Student: The target is a bacterial methylmalonyl-CoA epimerase.

Target sequence: MKTMLIDHLGVAVADIEKALETYADLFGYKLLRGPYDDPTQQARVAFIGSGQEGDVVLELIAPLGDDSHVARTLAKGVSAYHVCYEVEDIEKTLEEFRGKGSIIVSNPVPAVAYDGRRIAWVLTPTRQLTEFVERSAPMDR

Starting binder: MKKLTKKERAIVKTFDRLAEFKKQLPDQFEFHFSNPDNRAAAIEQVMKTKGVSLDEAEEVMRKNGSEDAYEAYAYIAEEFLQ

Predicted structure:
């Protein structure tokens, strides 16, 4: 599979609830899902957007816990730092990207915000820190 | 620069890019690589892909890597492969 869909753009914010209010006021954005606390990622996240089908989704990312890397990132003035792509086979995607010059920085681990769907991180040859999230298999729960 | 094998060039290039990642996004670099599973996986991938031991990779990086590249290598390799 060569054409990937963007799942979200990651944007760091100091506080989720304040950011939700601000994005609703300024951009008319809605909370699409969340918030979620993911201690493994040291982050509290919420997904926002226009609510229109096919429009981009922003992942608001706030610090969770003392010493969160998100807080230090914000203190340094970095706020928009990753794009996440949805992929059908995350292990195959990682191997293909590695074979084409990407560096795997995190192998797949379950993500709270995705109900246990796994995420992974690579550094592309163009120096982009990039996230993948695996697509859920169509399954009865 | 000295003549490196294809294997040696690939190792150096990997850690040059990790050093640039560390410079640009130091907190994300530290977040991901403070996890020993991620460090172990990165080193194992280099060793398997290039057919080298850890001692060989260190020698390549010490002799041929920039200061920044060696520091990135040392962060990932030394604390967790002893």
């Amino acid at each position: 599979m060569k054409t990937m869909l963007i799942d979200h753009l990651g944007v760091a914010v100091a506080d989720i609830e304040k950011a939700l209010e601000t994005y609703a006021d300024l951009f008319g954005y809605k909370l699409l899902r969340g918030p979620y606390d993911d201690p493994t990622q040291q982050a509290r996240v919420a997904f926002i957007g226009s609510g229109q089908e096919g429009d981009v989704v922003l992942e608001l990312i706030a610090p969770l816990g003392d010493d969160s890397h998100v807080a230090r990132t914000l203190a340094k003035g970095v706020s928009a730092y990753h794009v996440c792509y949805e992929v059908e086979d995350i292990e195959k995607t990682l191997e293909e990207f590695r074979g084409k010059g990407s560096i795997i920085v995190s192998n797949p681990v379950p993500a709270v915000a995705y109900d246990g769907r796994r995420i992974a991180w690579v550094l592309t040859p163009t120096r982009q820190l990039t996230e993948f999230v695996e697509r859920s298999a169509p399954m009865d729960r | 620069m000295k003549k490196l094998t294809k294997k040696e060039r690939a190792i150096v290039k990997t850690f040059d890019r990790l050093a640039e990642f560390k410079k640009q996004l130091p907190d994300q670099f530290e977040f991901h690589f403070s996890n020993p599973d991620n460090r172990a996986a990165a080193i194992e991938q280099v060793m398997k892909t290039k057919g080298v031991s850890l001692d060989e990779a260190e020698e390549v990086m010490r002799k041929n890597g920039s200061e920044d590249a060696y520091e990135a290598y040392a962060y990932i390799a030394e604390e967790f492969l002893q």

Tutor: Every structure and binding effect we discuss is a computational prediction, not a measurement.

Student: In the first trial, do serine in place of the binder's Asp16 and serine in place of its Ala41 help or harm binding?

Tutor: They help predicted binding greatly, and this design becomes the incumbent, the best so far. In helix 3, Ala41 only grazes target Asn107, whereas Ser41 hydrogen-bonds to it. Binder Thr49 also gains a hydrogen bond to target Arg98. Position 16 has no steady contact either way, so Ser41 seems the likelier contributor, though neither replacement is tested alone.

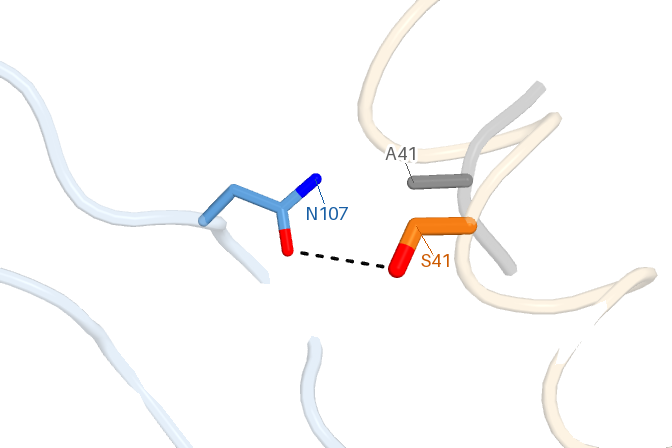
Serine in place of Ala41 beside target Asn107, with the old side chain gray, the new one orange and target residues blue. The close-ups each come from a single predicted structure, whose polar contacts are dashed; some don't hold up in repeat predictions, and the text doesn't count them.

Student: Does affinity improve with valine in place of Arg17 and leucine in place of Phe31?

Tutor: No, predicted affinity drops sharply, so the incumbent stays. In helix 1, Arg17 hydrogen-bonds to the backbone of target Gly101, Leu123 and Thr124; valine only rests against target Ile103 and Arg127. Leu31, in helix 2, keeps phenylalanine's partners. Binder Asp27 loses its salt bridge to target Lys76, and binder Gln28 its hydrogen bond to target Thr73, so the cost may be spread out.

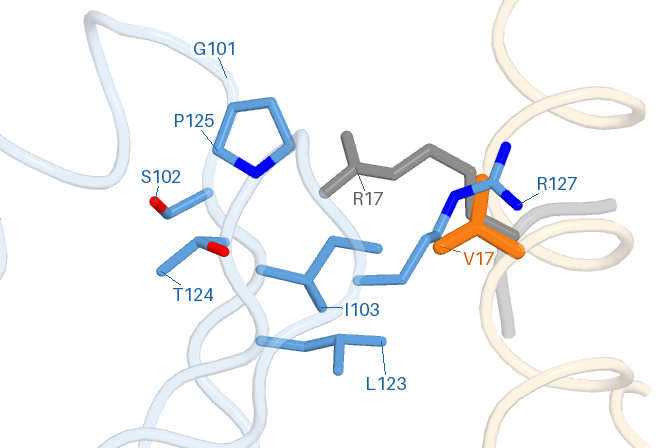
Valine in place of Arg17, with target Gly101, Ile103, Leu123, Thr124 and Arg127.

Student: Is the target bound less tightly with methionine in place of Arg17, glutamate in place of Gln28 and tyrosine in place of Phe33?

Tutor: No, more tightly in the prediction, and all three enter the incumbent. Met17 gives up the backbone bonds but lies against target Ile103 and Leu123, which plausibly suit a flexible nonpolar chain. In helix 2, Glu28 keeps glutamine's hydrogen bonds to target His69 and Thr73, and Tyr33 stays on target Val105. The gain comes despite binder His32 and Asn38 losing hydrogen bonds to target Ser106, and no single replacement can take the credit.

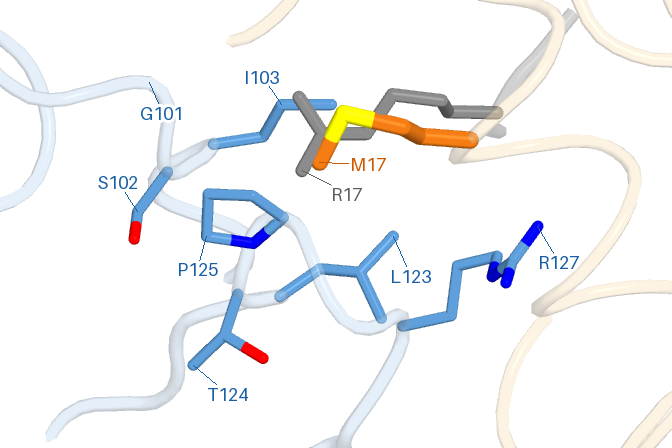
Methionine in place of Arg17, with target Gly101, Ile103, Leu123 and Thr124.

Student: Are glutamine in place of Glu28 and glutamate in place of Phe31 worth keeping?

Tutor: No, modelled binding declines steeply. Phe31 lies against target Gln41, Gln42 and His69, while Glu31 finds no steady partner. The binder shifts, and Gln28 touches target His69 without hydrogen bonding. Since glutamine served at 28 earlier, losing the ring is the likelier cause.

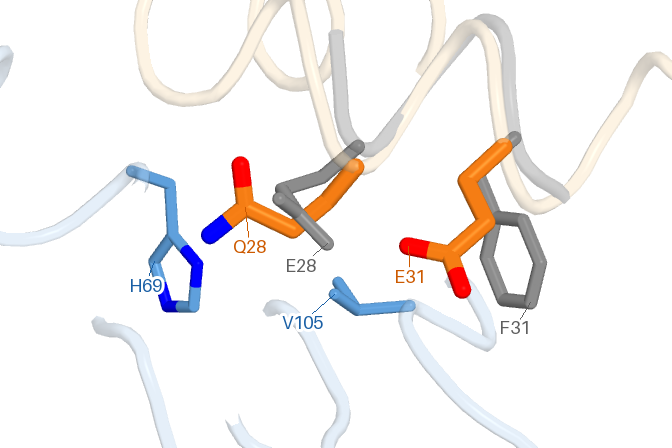
Glutamine in place of Glu28 and glutamate in place of Phe31 near target His69 and Val105, with the old binder laid onto the new pose.

Student: Do arginine in place of Gln24, methionine in place of Glu28 and glutamate in place of Thr49 help or harm?

Tutor: They harm predicted binding. Arg24 gains a hydrogen bond to target Arg127's backbone, and Glu49 turns a hydrogen bond with target Arg98 into a salt bridge. Met28, however, trades hydrogen bonds to target His69 and Thr73 for nonpolar contact with target Trp121 and Leu129, which may outweigh those gains.

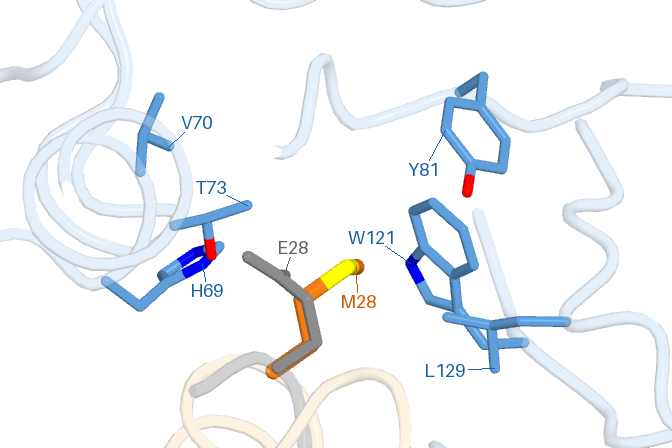
Methionine in place of Glu28, with target His69, Thr73, Trp121 and Leu129.

Student: Does affinity improve with arginine in place of Leu18, proline in place of Glu20 and asparagine in place of Asp27?

Tutor: No, computed affinity falls greatly, and no reliable binding arrangement emerges. In the incumbent, Leu18 meets target Ile103, Glu20 meets target Arg127, and Asp27 pairs with target Arg72 and Lys76. Charge at a nonpolar contact, proline inside a helix and lost salt bridges could each contribute.

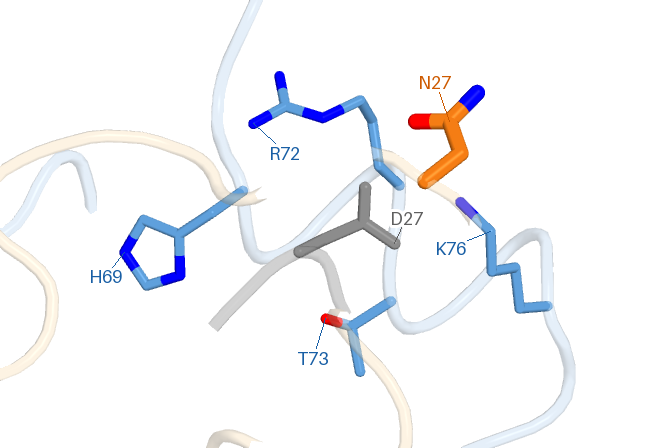
Asparagine in place of Asp27, laid onto the incumbent's pose near target Arg72 and Lys76.

Student: Is the target held less tightly with tryptophan in place of Glu20 and isoleucine in place of Glu28?

Tutor: Yes, much less tightly, as modelled. Trp20 keeps target Arg127 and adds target Leu123, but Ile28 meets only target Leu129, and its side chain cannot hydrogen-bond. Binder Leu25 and Pro26 also let go of target Val78 and Lys76, respectively. Extra nonpolar surface apparently fails to compensate.

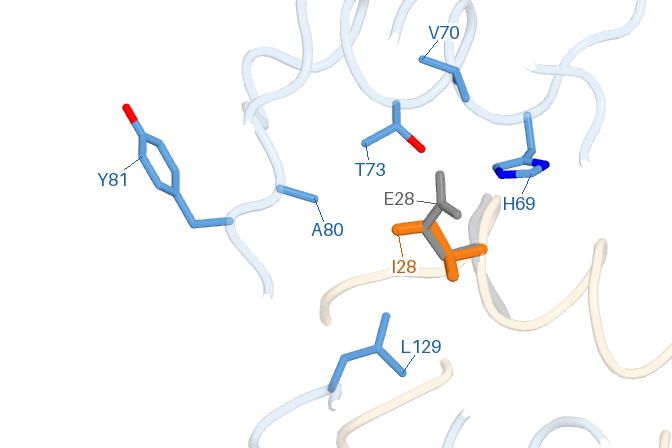
Isoleucine in place of Glu28, with target His69, Thr73, Tyr81 and Leu129.

Student: Would alanine in place of Leu25 and glutamate in place of Phe31 be worth adopting?

Tutor: No, expected binding declines severely, and the binder cannot be placed with confidence. From its loop, Leu25 reaches target Val78, Tyr81 and Leu129. Alanine is probably too short to fill that space, while glutamate again removes the ring at 31.

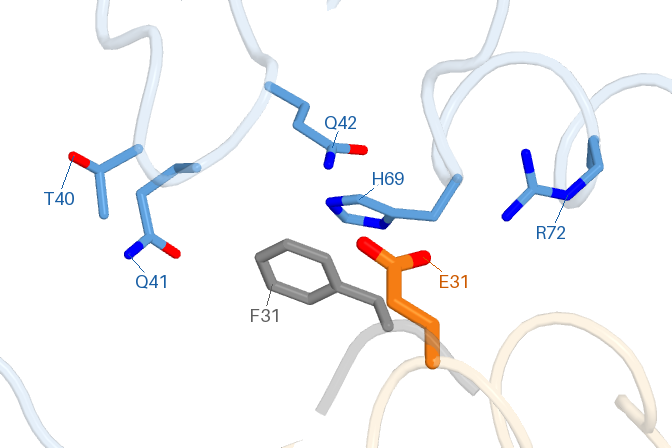
Glutamate in place of Phe31, laid onto the incumbent's pose near target Gln41, Gln42 and His69.

Student: Tell me whether glutamine in place of Met17, proline in place of Leu18 and tyrosine in place of Phe31 help or harm.

Tutor: They harm predicted binding greatly, leaving the new contacts uncertain. Met17 and Leu18 both cover target Ile103; glutamine is more polar, and proline may distort helix 1. Tyrosine's added hydroxyl cannot be judged separately.

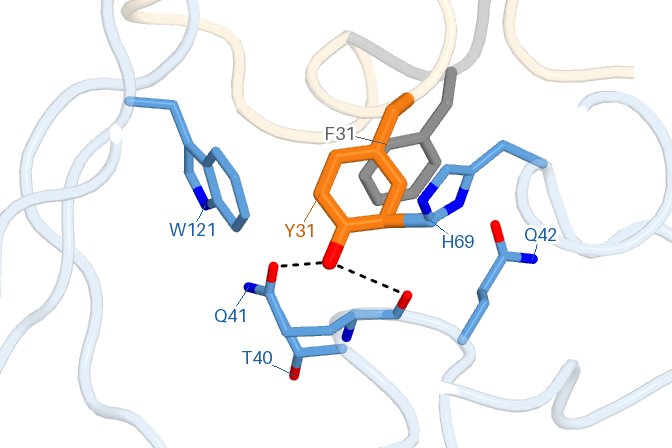
Tyrosine in place of Phe31, with target Gln41, Gln42, His69 and Trp121.

Student: Does affinity rise with alanine in place of Leu18, methionine in place of Phe21 and arginine in place of Tyr33?

Tutor: No, predicted affinity plunges, with no dependable pose. The incumbent's Phe21 sits against target Val105, Leu123 and Leu129, its Leu18 against target Ile103, and its Tyr33 against target Val105. Smaller, floppier or charged side chains presumably cover this hydrophobic strand surface poorly.

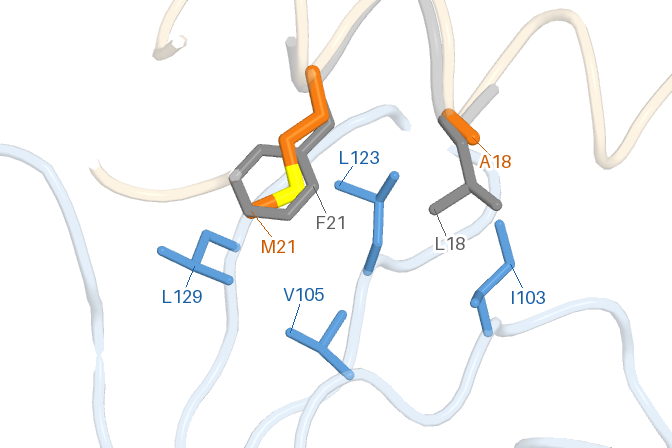
Methionine in place of Phe21 and alanine in place of Leu18, with target Ile103, Val105, Leu123 and Leu129.

Student: Is binding looser with leucine in place of Met17, leucine in place of Glu28 and valine in place of Gln45?

Tutor: Yes, far looser in the prediction, and the binder's placement is unresolved. Nonpolar side chains cannot reproduce Glu28's hydrogen bonds to target His69 and Thr73, or Gln45's to the backbone of target Ile104, which may explain the decline.

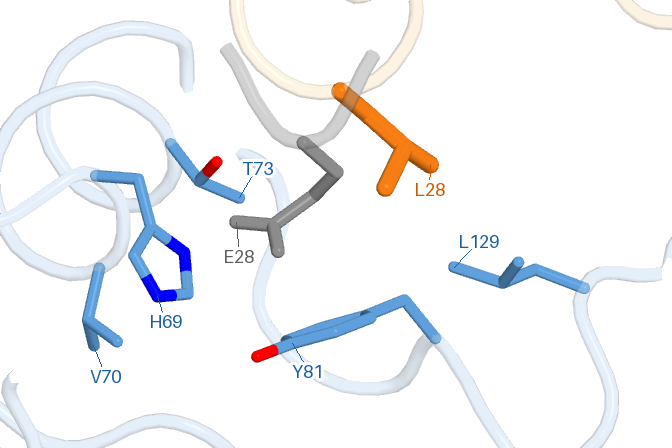
Leucine in place of Glu28, laid onto the incumbent's pose near target His69, Thr73 and Tyr81.

Student: Are glutamate in place of Asp27 and tryptophan in place of Glu28 worth keeping?

Tutor: No, computed binding declines sharply. Glu27 keeps the salt bridge to target Lys76 but not to target Arg72. Trp28 still hydrogen-bonds to target Thr73, though no longer to target His69, and reaches target Trp121 and Leu129. Binder Leu25 loses target Val78 and Leu129, suggesting that the bulky ring crowds it out.

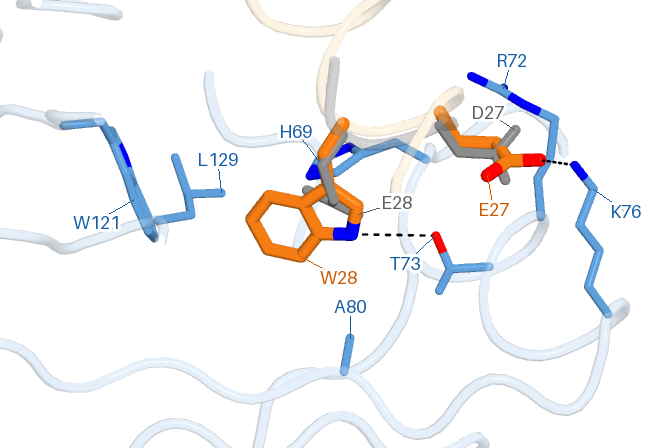
Tryptophan in place of Glu28 and glutamate in place of Asp27, with target His69, Arg72, Thr73, Lys76 and Leu129.

Student: Do serine in place of Phe21, arginine in place of Leu25 and methionine in place of Phe31 help or harm?

Tutor: They do great harm to modelled binding, and no trustworthy pose remains. Phe21 and Leu25 share the patch around target Leu129, which probably suits neither a small polar residue nor a charged one. Methionine also removes the flat ring beside target His69.

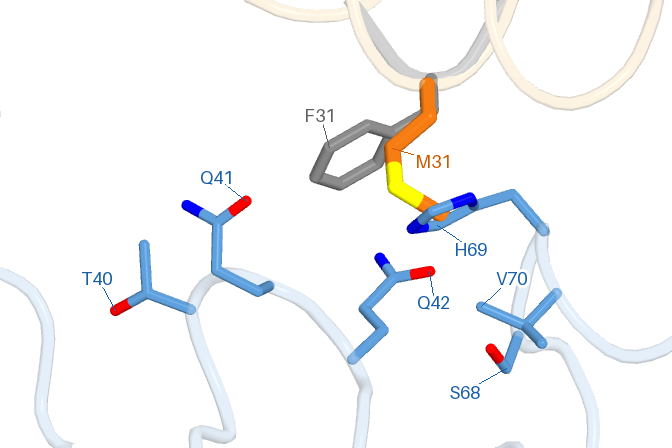
Methionine in place of Phe31, laid onto the incumbent's pose near target Gln41, Gln42 and His69.

Student: Does affinity improve with methionine in place of Leu18 and tyrosine in place of Gln45?

Tutor: No, expected affinity drops a long way. Met18 still touches target Ile103. Tyr45 hydrogen-bonds to the target backbone at Arg98 instead of Ile104, and binder Thr49 loses its bond to target Arg98. That points tentatively to a poorer fit along helix 3.

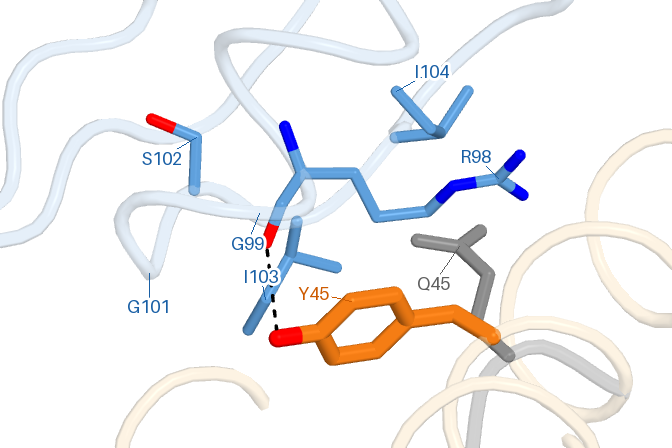
Tyrosine in place of Gln45, with target Arg98, Ile103 and Ile104.

Student: Is the target bound less tightly with glycine in place of Ala10, valine in place of Thr14 and glutamine in place of Glu44?

Tutor: Yes, less tightly, as predicted. Val14 touches target Ile103 as threonine does, positions 10 and 44 have no steady partners before or after, and binder His32 and Asn38 regain bonds to target Ser106. The contacts don't explain the decline; glycine may destabilize helix 1.

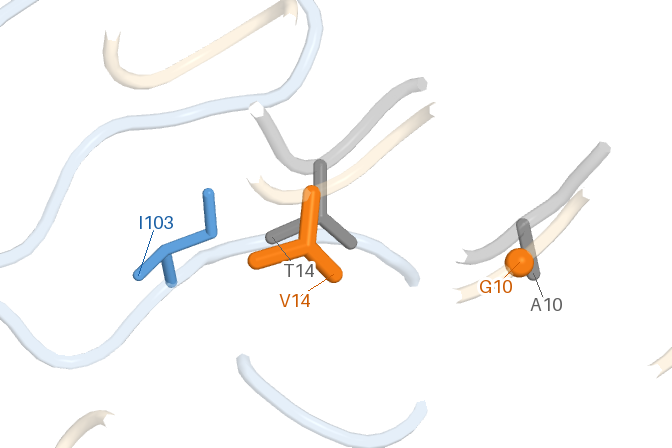
Valine in place of Thr14 and glycine in place of Ala10, with target Ile103.

Student: Would tryptophan in place of Pro26, threonine in place of Phe31 and methionine in place of Tyr33 be worth adopting?

Tutor: No, predicted binding declines heavily, with no credible placement. Pro26 starts helix 2 against target Lys76, and the rings at 31 and 33 meet target His69 and Val105, respectively. Replacing them together may disturb both the helix's shape and its packing.

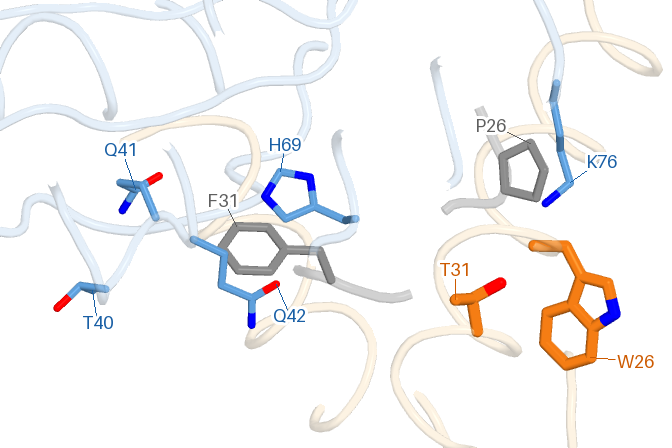
Threonine in place of Phe31 and tryptophan in place of Pro26, laid onto the incumbent's pose near target Gln41, Gln42, His69 and Lys76.

Student: Do serine in place of Glu20 and alanine in place of Gly65 help or harm?

Tutor: They harm computed binding. Ser20 still touches target Arg127, loop position 65 stays without a steady partner, and the hydrogen bonds to target Ser106 return, so the contacts give no clear reason. Losing negative charge near arginine, or glycine's freedom in a loop, might matter.

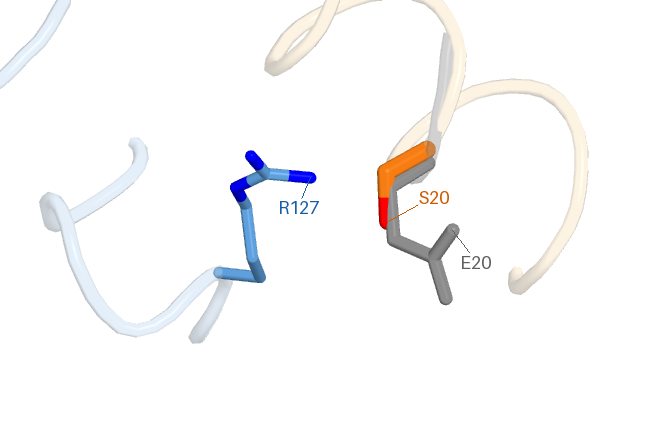
Serine in place of Glu20, beside target Arg127.

Student: Does affinity improve with valine in place of Pro26, serine in place of Asp27 and leucine in place of Phe31?

Tutor: No, modelled affinity falls steeply, and the pose is too uncertain to read. Serine cannot form Asp27's salt bridges with target Arg72 and Lys76, and losing the proline and aromatic ring may loosen helix 2's packing further.

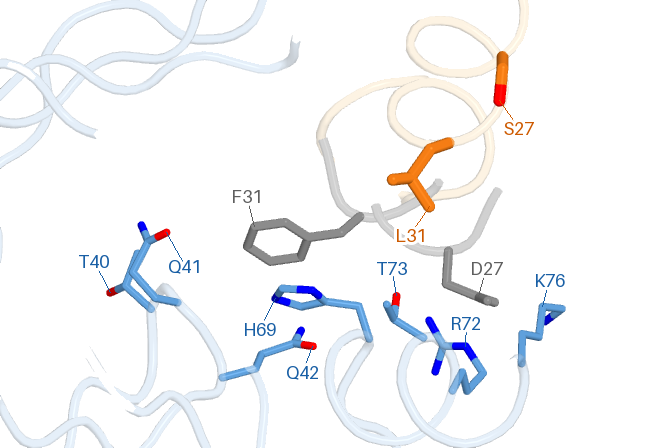
Leucine in place of Phe31 and serine in place of Asp27, laid onto the incumbent's pose near target Gln42, His69, Arg72 and Lys76.

Student: Is the target held less tightly with leucine in place of Phe21, serine in place of Asp27 and leucine in place of His32?

Tutor: Yes, far less tightly in the prediction. Leu21 no longer reaches target Val105, Ser27 touches target His69 but has no salt bridges, and Leu32 exchanges target Trp121 for target Leu129. Binder Thr49 also loses its bond to target Arg98. Lost charge pairing and aromatic packing probably both count.

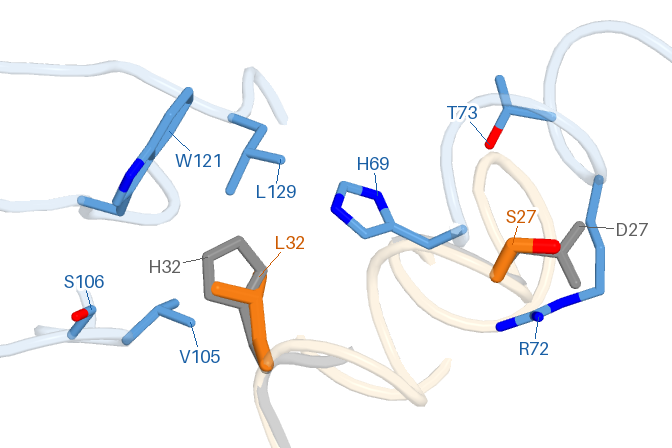
Serine in place of Asp27 and leucine in place of His32, with target His69, Arg72, Val105, Trp121 and Leu129.

Student: Which design is best overall?

Tutor: The incumbent from the third trial, predicted to bind far better than the start. It carries Ser16, Met17, Glu28, Tyr33 and Ser41, and its interface is modelled with confidence.

Final binder: MKKLTKKERAIVKTFSMLAEFKKQLPDEFEFHYSNPDNRASAIEQVMKTKGVSLDEAEEVMRKNGSEDAYEAYAYIAEEFLQ

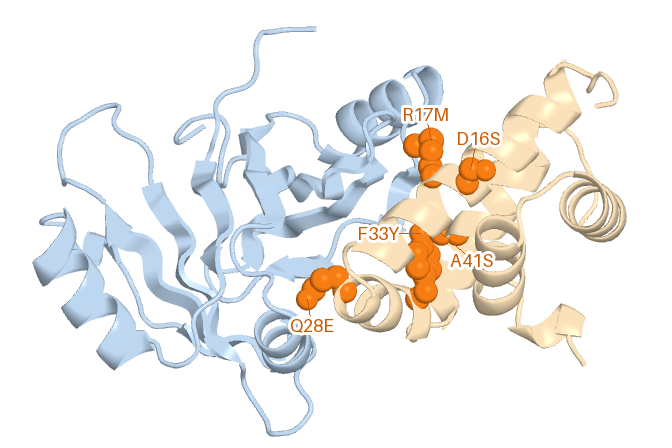
The whole final complex, with the target pale blue, the binder pale orange and side chains that differ from the start as orange spheres.

Student: What does this target want from a binder?

Tutor: The replacements come in groups, so individual preferences are inferences. The predictions favor substantial hydrophobic side chains, namely binder Met17, Leu18, Phe21 and Leu25, over the surface formed by target Ile103, Val105, Leu123 and Leu129, with binder His32 and Tyr33 alongside.

On helix 2, they favor aspartate at 27 facing target Arg72 and Lys76, glutamate at 28 hydrogen-bonding to target His69 and Thr73, and phenylalanine at 31 against target Gln41, Gln42 and His69. On helix 3, they favor polar Ser41, Gln45 and Thr49, bonding respectively to the target's Asn107, Ile104 backbone and Arg98.

They disfavor shrinking or charging the hydrophobic anchors, neutralizing position 27, putting nonpolar or bulky residues at 28, and introducing proline or glycine within helix 1. Hydrogen bonds to target Ser106 appear dispensable, and a new contact is no assurance of better predicted binding when it costs an established one.